Worked problems in fitting a nanobody to a STAS/SEC14 domain

The target is a STAS/SEC14 domain-containing protein from Reyranella, and the site on it poses a mixed chemical problem. Nonpolar helix faces lie beside arginines, and next to them runs a strand whose backbone can pair with a binder's. A binder must bury grease, answer positive charge and hydrogen-bond to backbone, all at once. The binder here is a nanobody, which reaches the target mainly through its loops, CDR1, CDR2 and CDR3. Structures and outcomes alike are computed: a model's predicted interface scores, not measured affinities, decide which mutant counts as better.

Target sequence: MLYWIIDSRKRLVTHTAEGELTRGDLTAYFDAVTAADAWSWRKLFDARKARPTMTAEDLMAIGVRIRAQHARGVAGPIAIVLPEVESDTFTRLLGFIAVADRPMRVFKTLDPARQWIETT
Starting nanobody: EVQLVESGGGLVQPGGSLRLSCAASGYTSSINYIGWYRQAPGKGREFVAAIERDGFAMYADSVKGRFTISRDNSKNTVYLQMNSLRAEDTAVYYCAAINLGGPVTKYWGQGTQVTVSS

The two are predicted to dock like this:
Amino acid sequence: MLYWIIDSRKRLVTHTAEGELTRGDLTAYFDAVTAADAWSWRKLFDARKARPTMTAEDLMAIGVRIRAQHARGVAGPIAIVLPEVESDTFTRLLGFIAVADRPMRVFKTLDPARQWIETT
Amino acid sequence: EVQLVESGGGLVQPGGSLRLSCAASGYTSSINYIGWYRQAPGKGREFVAAIERDGFAMYADSVKGRFTISRDNSKNTVYLQMNSLRAEDTAVYYCAAINLGGPVTKYWGQGTQVTVSS
Repeated sequence: MLYWIIDSRKRLVTHTAEGELTRGDLTAYFDAVTAADAWSWRKLFDARKARPTMTAEDLMAIGVRIRAQHARGVAGPIAIVLPEVESDTFTRLLGFIAVADRPMRVFKTLDPARQWIETT
Repeated sequence: EVQLVESGGGLVQPGGSLRLSCAASGYTSSINYIGWYRQAPGKGREFVAAIERDGFAMYADSVKGRFTISRDNSKNTVYLQMNSLRAEDTAVYYCAAINLGGPVTKYWGQGTQVTVSS
């Protein structure tokens, strides 16, 4: 499950993955951010409790979506809090996110991630 | 602390093939991906392909099916086999190494020119 808060006052999108994380979850999230015209805003991705189930084909499609959106407008900075349980699938997702030319940082815990993204 | 040296660029006719090489040296144990970006005149740098240490490969849509990225672990070298080349593939090709170790850091080679022209 993926859920999000789009905070227009802070110009910050916080999104949190808990349990199964799917391509459909990320697609719905990208659609919501696009509809809110918040693609250029700062992003905090809390994946501490995520269990990604995306296939290699799913990851490639997500990468295409990210690059297409970046070509239309530069994606904002992103802070990512890593899953507590090690995941090859999540590491590959990070690779697709990192291909985009934007400030990006990974963290083990939430508090430093929030501090960094809120001062960027 | 990571050095990247590209080679293999050149002039080729449409439909032809080239193989680019990227030799990595220095502190490569921290590198998650090595890959290729390209920059055509008057355009921004765009992603082409990358390969993870374990062999997982990523491709831009525009090159999928025509380009193949691979690595030789014994030489610490990444290759880009470019087939069915088109005029729009003309660009400077840059090797890049991506470290995901906190701040996401990219290291860049100096670039190698690929020109597809009849």

Numbering is sequential along each chain. On the target, L59, R92, F96 and V99 lie in helices, and M104, R105 and V106 form the strand. The starting design is the first running best.

Problem: Three CDR3 mutations, G101R, V104T and K106E, go into the starting design together. What happens?

Solution: The mutant is far less likely to bind, by the model, so the starting design stays the running best. Before the change, G101 only grazes target V106, V104 pairs backbone to backbone with M104 and packs against it, and the K106 side chain hydrogen-bonds to the backbone of A98. The mutant has no reliable pose, so its new contacts can't be read. Reversing the charge of K106 near target D101 may hurt, but the three mutations share the blame.

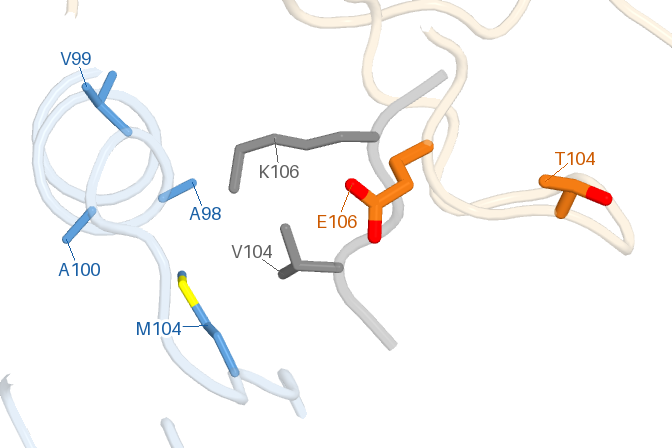
Close-up of K106E and V104T laid onto the earlier design's pose, with the old side chains gray, the new ones orange and target residues A98, V99, A100 and M104 blue. These views use one predicted model apiece and draw its polar contacts as dashes; a bond that most other predictions lack is treated as absent in the text.

Problem: The running best takes D54Y in CDR2 and G102V in CDR3. How does it fare?

Solution: It is predicted to bind far worse, and the running best is unchanged. D54 had a salt bridge with target R92, and G102 a backbone-to-backbone hydrogen bond with V106. The model offers no dependable placement for the mutant. Glycine's lack of a side chain may matter beside the strand, though D54Y also removes a charge.

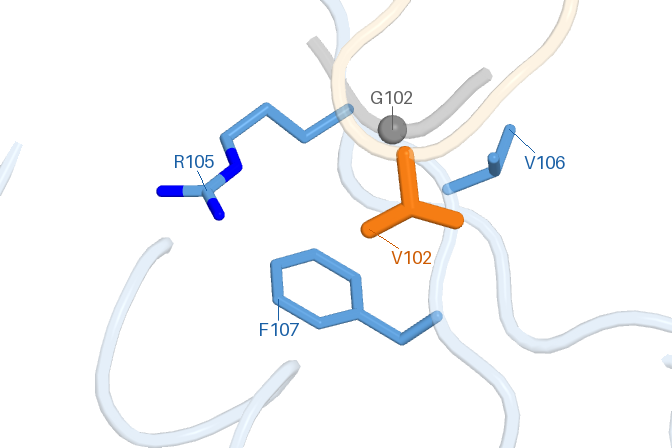
Close-up of G102V with target residues R105, V106 and F107.

Problem: F56Y in CDR2 is paired with V104I in CDR3. Does the prediction move?

Solution: Predicted affinity falls a long way, and the mutant is set aside. F56 packs against target R92 and F96, while V104 pairs with and packs on M104. What replaces these contacts is unknown, because the pose is not trustworthy. Tyrosine adds a polar hydroxyl to a ring resting on F96, a plausible cost that the pairing with V104I leaves unproven.

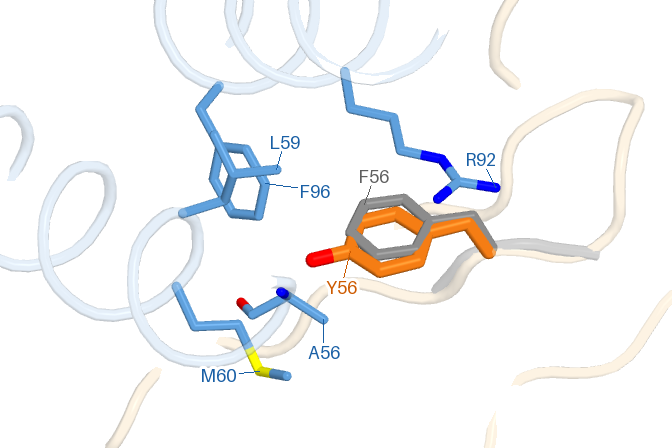
Close-up of F56Y laid onto the earlier design's pose, with target residues A56, L59, M60, R92 and F96.

Problem: Y33F in CDR1 joins F56V and Y59K in CDR2. What does the model make of the trio?

Solution: This mutant is far less likely to bind, by the model, and the running best holds. Y33 packs on target G95, F56 on R92 and F96, and the backbone of Y59 hydrogen-bonds to R67. No confident structure shows what follows. Lysine at 59 brings positive charge near the positive R67, which may count against it, but the trial cannot separate the three.

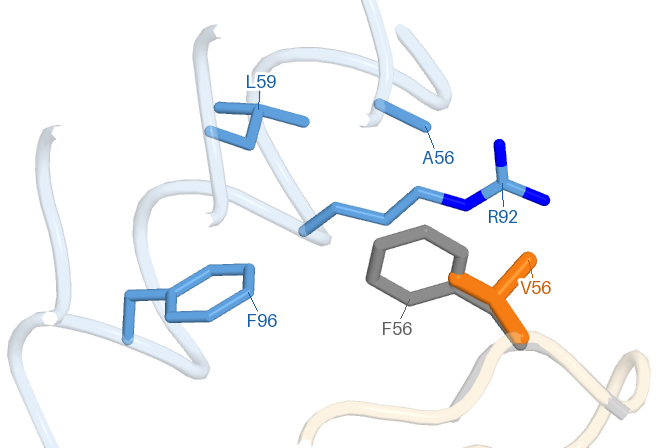
Close-up of F56V laid onto the earlier design's pose, with target residues A56, L59, R92 and F96.

Problem: F56Y returns, now with P103K in CDR3. What is the result?

Solution: The mutant is predicted to bind far worse and is not carried forward. F56 had packed on target R92 and F96, and P103 on R105. Where the new side chains settle is unclear. Lysine facing R105 sets like charge against like, a possible penalty on top of whatever F56Y does.

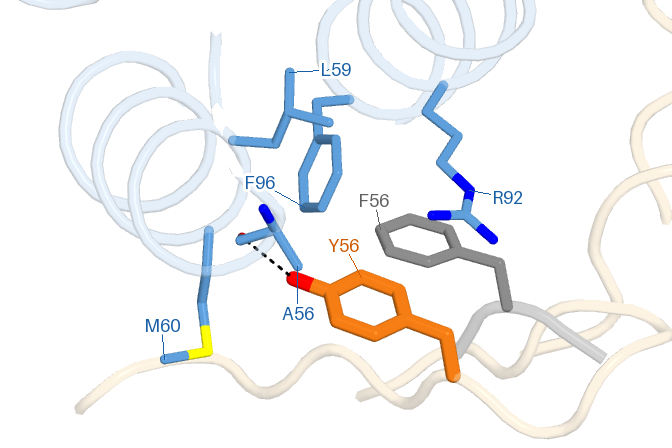
Close-up of F56Y with target residues A56, L59, M60, R92 and F96.

Problem: Two CDR2 mutations, E52D and Y59F, enter the running best. How does the prediction respond?

Solution: Predicted affinity rises, and this mutant becomes the running best. Aspartate at 52 keeps the salt bridge that glutamate had with target R92. Position 59 keeps its backbone hydrogen bond to R67, which does not depend on the tyrosine hydroxyl. With both contacts unchanged, the listed contacts do not explain the gain, and neither mutation can claim it alone.

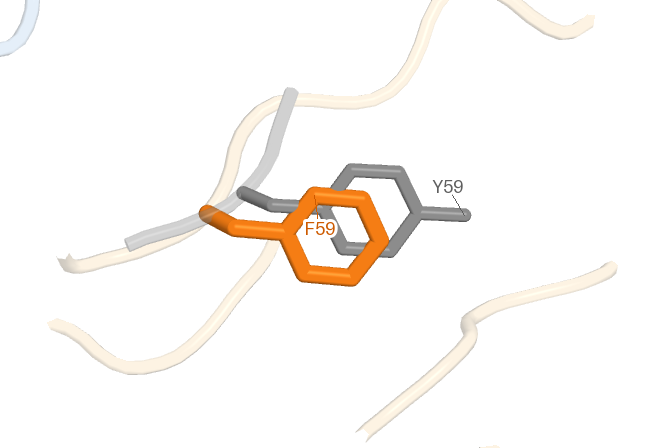
Close-up of Y59F, with no target residue close enough to be drawn.

Problem: The new running best receives D52S and M58E in CDR2 and L100H in CDR3. What follows?

Solution: The mutant is far less likely to bind, by the model, and is dropped. D52 holds its salt bridge with target R92, M58 packs on G95 and F96, and L100 packs on L94. The mutant's own contacts cannot be trusted. Serine has no charge to offer R92, a likely loss, but the other two also put polar groups where nonpolar ones had packed.

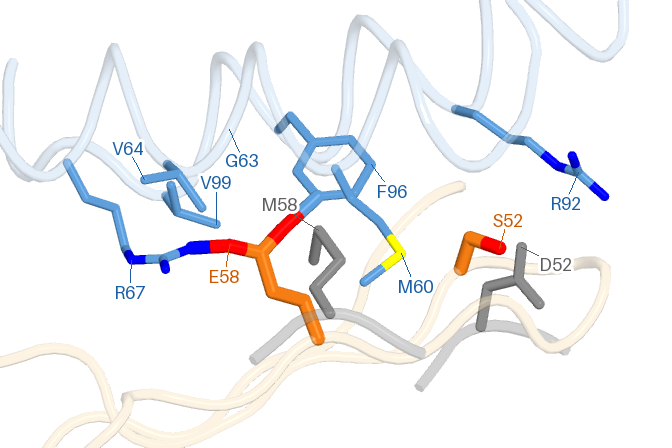
Close-up of M58E and D52S with target residues M60, G63, V64, R67, R92, F96 and V99.

Problem: In CDR3, L100M and G102D are made together. Is the exchange worthwhile?

Solution: The mutant is predicted to bind worse, so the running best stays. M100 still packs on target L94 and adds A98. D102 forms a salt bridge with R105 but gives up glycine's backbone-to-backbone hydrogen bond with V106. The new charge pair probably does not repay that lost bond, though the two mutations were not tested apart.

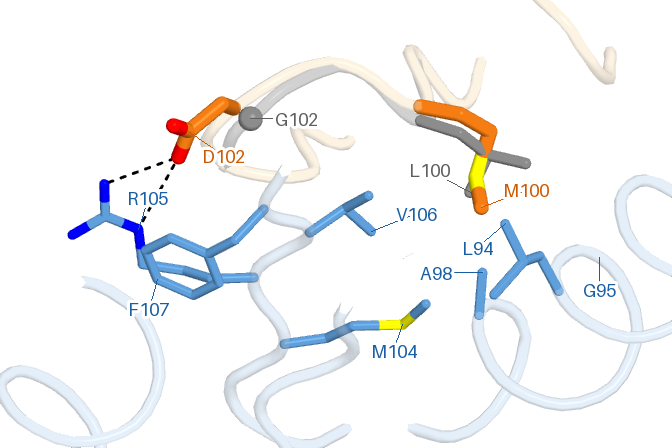
Close-up of L100M and G102D with target residues L94, G95, A98, M104, R105, V106 and F107.

Problem: Y33F in CDR1, D54S in CDR2 and N99R in CDR3 are combined. Where does the prediction go?

Solution: It improves: the mutant is more likely to bind, by the model, and becomes the running best. F33 packs on target R92 as well as G95. D54 was by now only grazing R92, and S54 hydrogen-bonds to it. Residue 99 has no steady target contact before or after. K106 gains a hydrogen bond to the backbone of V99, while P103 loses its packing on R105. Losing the hydroxyl at 33 may suit packing, but the credit is shared.

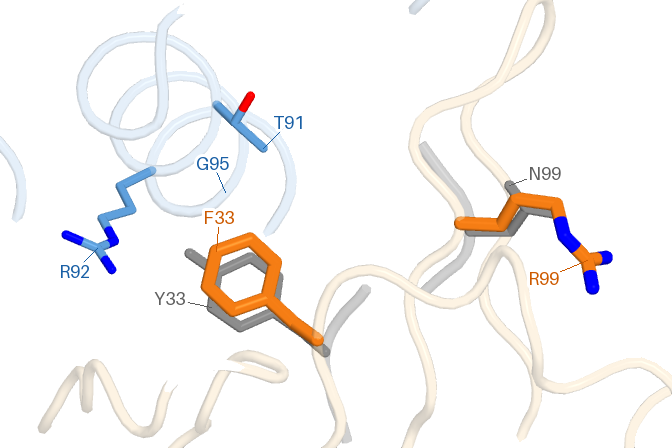
Close-up of Y33F and N99R with target residues T91, R92 and G95.

Problem: D52S and F56Q, both in CDR2, are put into this running best. What is the outcome?

Solution: Predicted affinity falls steeply, and the mutant is rejected. D52 had its salt bridge with target R92, and F56 now packs on A56, L59, R92 and F96. The model finds no firm pose to replace them. Glutamine is a polar stand-in for a ring among largely nonpolar neighbors, a plausible fault, with the lost charge at 52 another.

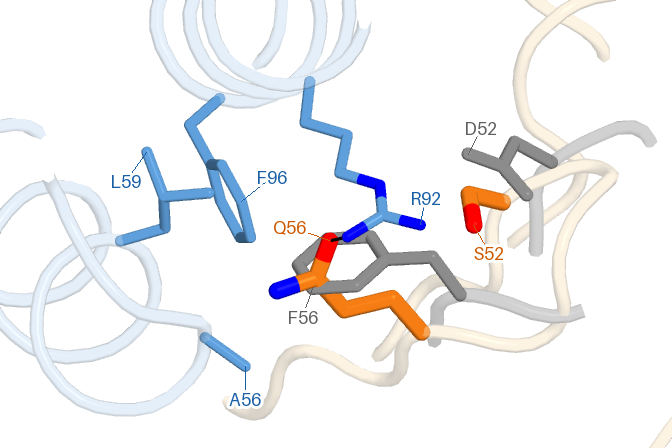
Close-up of F56Q and D52S with target residues A56, L59, R92 and F96.

Problem: F56E in CDR2 is joined by V104Y and K106W in CDR3. How does the mutant compare?

Solution: It is predicted to bind far worse, leaving the running best in place. F56 packs on target A56, L59, R92 and F96, and V104 pairs with and packs on M104. K106 hydrogen-bonds to the backbone of A98, V99 and A100, packs on V99 and forms a salt bridge with D101. The new arrangement is unresolved. Tryptophan cannot make that salt bridge, one likely loss among several.

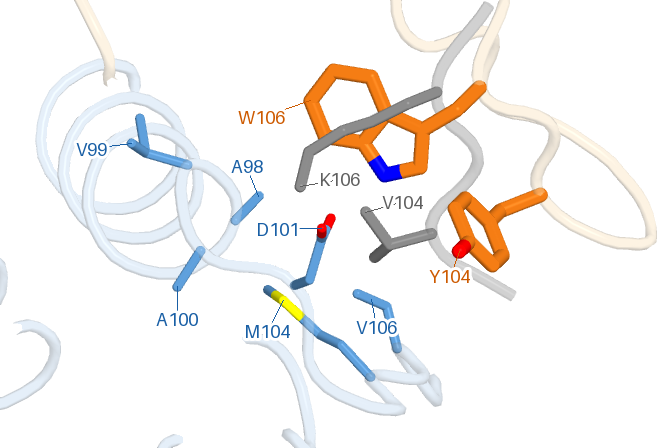
Close-up of V104Y and K106W laid onto the earlier design's pose, with target residues A98, V99, A100, D101, M104 and V106.

Problem: CDR3 takes G101M, V104F and K106R at once. What does the model predict?

Solution: The mutant is far less likely to bind, by the model, and the running best survives. M101 packs on target L82 and K108, and F104 on A98, M104 and V106, but residue 104 loses its backbone pairing with M104. G102 loses its own with V106. R106 keeps the salt bridge with D101 and hydrogen bonds to the backbone of A98 and A100. I98 gains packing on A98, while F33 lets go of R92 and F56 of L59. The larger side chains at 101 and 104 may disturb the strand pairing.

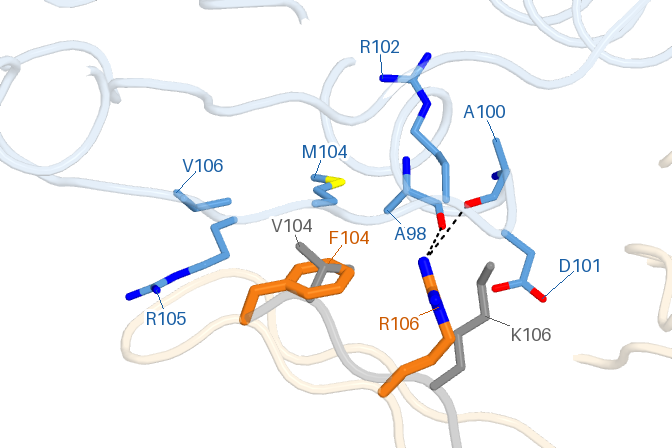
Close-up of K106R and V104F with target residues A98, A100, D101, R102, M104, R105 and V106.

Problem: F56L in CDR2 is combined with I98A and K106R in CDR3. What changes?

Solution: Predicted affinity drops sharply, so nothing is carried forward. F56 had its packing on target A56, L59, R92 and F96, I98 merely brushed A98, and K106 had its bonds to A98, V99, A100 and D101. No dependable pose shows their fate. Arginine keeps the positive charge at 106, so loss of charge there cannot be the reason; the contacts settle nothing further.

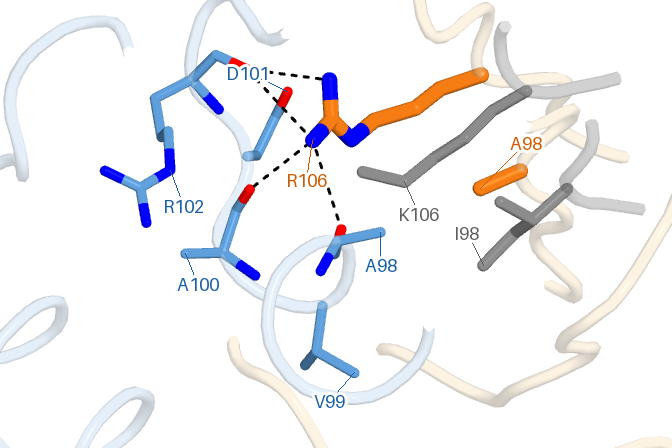
Close-up of K106R and I98A with target residues A98, V99, A100, D101 and R102.

Problem: F56L and F59I in CDR2 meet G102A in CDR3. How does this trio do?

Solution: It is predicted to bind far worse, and the running best remains. L56 packs only on target R92, having lost A56, L59 and F96. I59 loses the backbone hydrogen bond to R67. A102 packs on R105 and F107 but no longer pairs with V106, a role G101 takes over, and I98 packs on A98. Leucine's smaller, ringless side chain may account for the thinner packing at 56, but not necessarily for the whole fall.

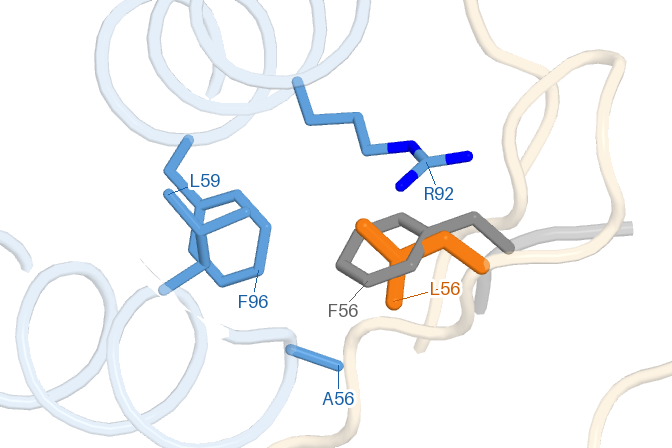
Close-up of F56L with target residues A56, L59, R92 and F96.

Problem: P103D, in CDR3, is made alone. Does a new charge alter the prediction?

Solution: Hardly: the mutant is about as likely to bind as before, by the model, and the running best is kept. P103 lightly touches target M104 and R105, whereas D103 forms a salt bridge with R105. The opposite charges suit each other, yet the contact brings no clear predicted gain.

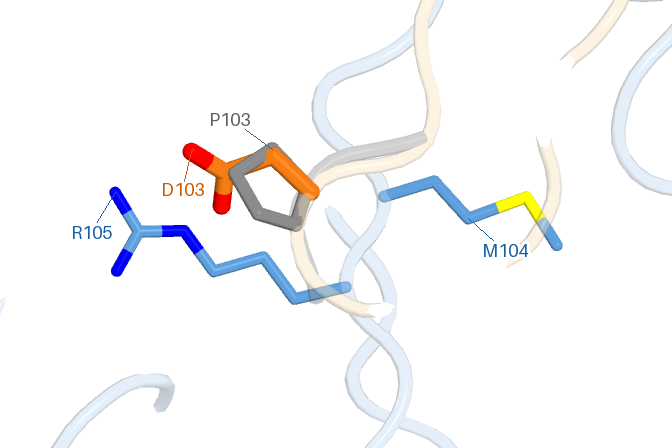
Close-up of P103D with target residues M104 and R105.

Problem: F56L is now the only mutation. What does it do by itself?

Solution: It makes binding far less likely, by the model, and the running best stands. F56 packs on target A56, L59, R92 and F96; the leucine mutant has no reliable pose. Because leucine is also nonpolar, the aromatic ring itself seems to matter.

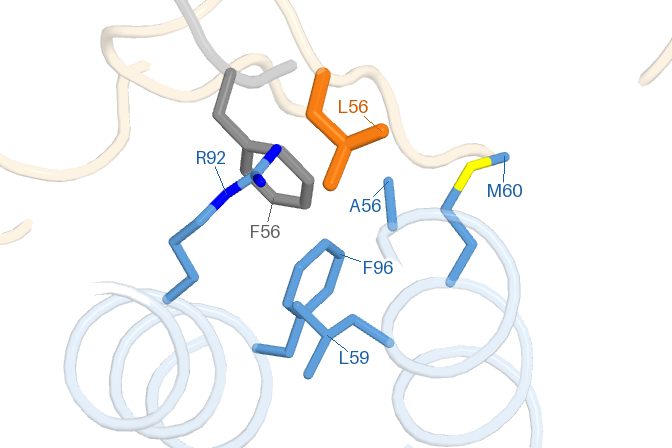
Close-up of F56L with target residues A56, L59, M60, R92 and F96.

Problem: F56G, again alone, removes the side chain altogether. With what effect?

Solution: The mutant is predicted to bind far worse and is discarded. The packing on target A56, L59, R92 and F96 has no side chain left to make it, and the model gives no confident pose. The loss of that nonpolar bulk is the likely reason.

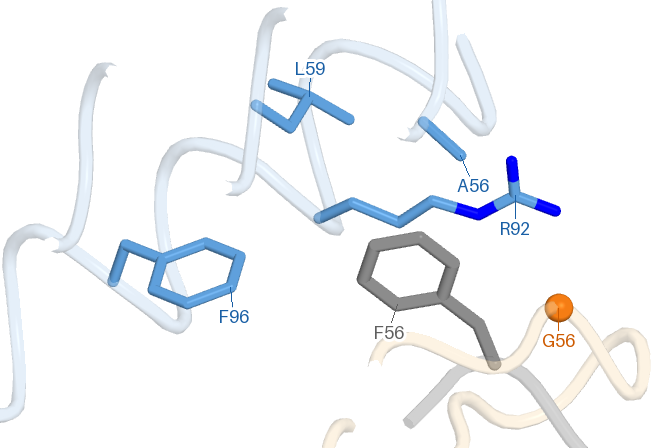
Close-up of F56G with target residues A56, L59, R92 and F96.

Problem: G101S, a single CDR3 mutation, is made in the running best. What is its effect?

Solution: Predicted affinity rises, and the mutant becomes the running best. S101 grazes target V106 just as G101 did, while neighboring P103 regains its packing on R105. That is a modest change, and the contacts do not fully explain the gain.

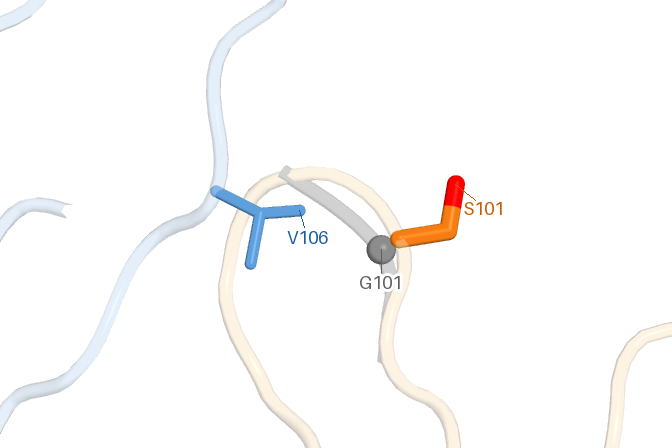
Close-up of G101S with target residue V106.

This last mutant is the best design overall. It carries Y33F, E52D, D54S, Y59F, N99R and G101S, and is predicted to bind far better than the starting nanobody.

Final nanobody: EVQLVESGGGLVQPGGSLRLSCAASGYTSSINFIGWYRQAPGKGREFVAAIDRSGFAMFADSVKGRFTISRDNSKNTVYLQMNSLRAEDTAVYYCAAIRLSGPVTKYWGQGTQVTVSS

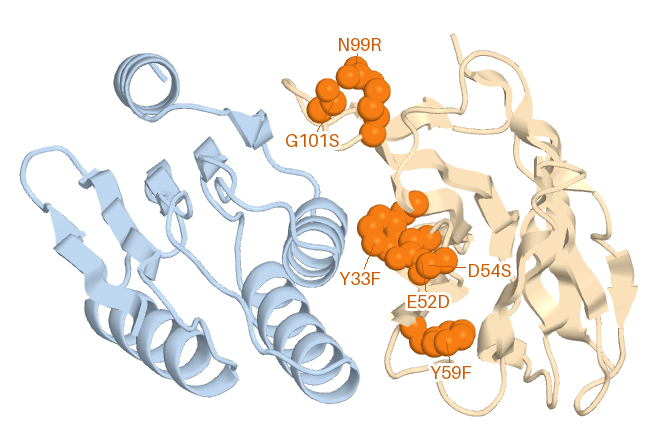
The whole final complex, with the target pale blue, the binder pale orange and the side chains that differ from the start shown as orange spheres.

What does this target want from a binder? The predictions favor phenylalanine at binder position 56, packed among target A56, L59, M60, R92 and F96. Leucine and glycine each fail there alone, and tyrosine, valine, glutamine and glutamate fail in company. Position 52 favors an acid for R92; serine appears only in mutants that fall far. Phenylalanine at 33 and 59 and serine at 54 belong to improved combinations, so their separate worth is open.

In CDR3, the predictions favor keeping G102 and V104, which pair with the target strand, and K106, which bonds to the backbone at A98 and A100. Every replacement at these positions does worse, but always alongside other mutations. M58 and L100 look best left nonpolar, with the same doubt. Serine suits 101 on its own, while arginine and methionine there appear only in failing groups. Position 103 accepts proline or aspartate about equally, and lysine facing R105 looks unwise. Above all, avoid trading away the ring at 56, and be wary of giving up strand pairing for a new side-chain contact.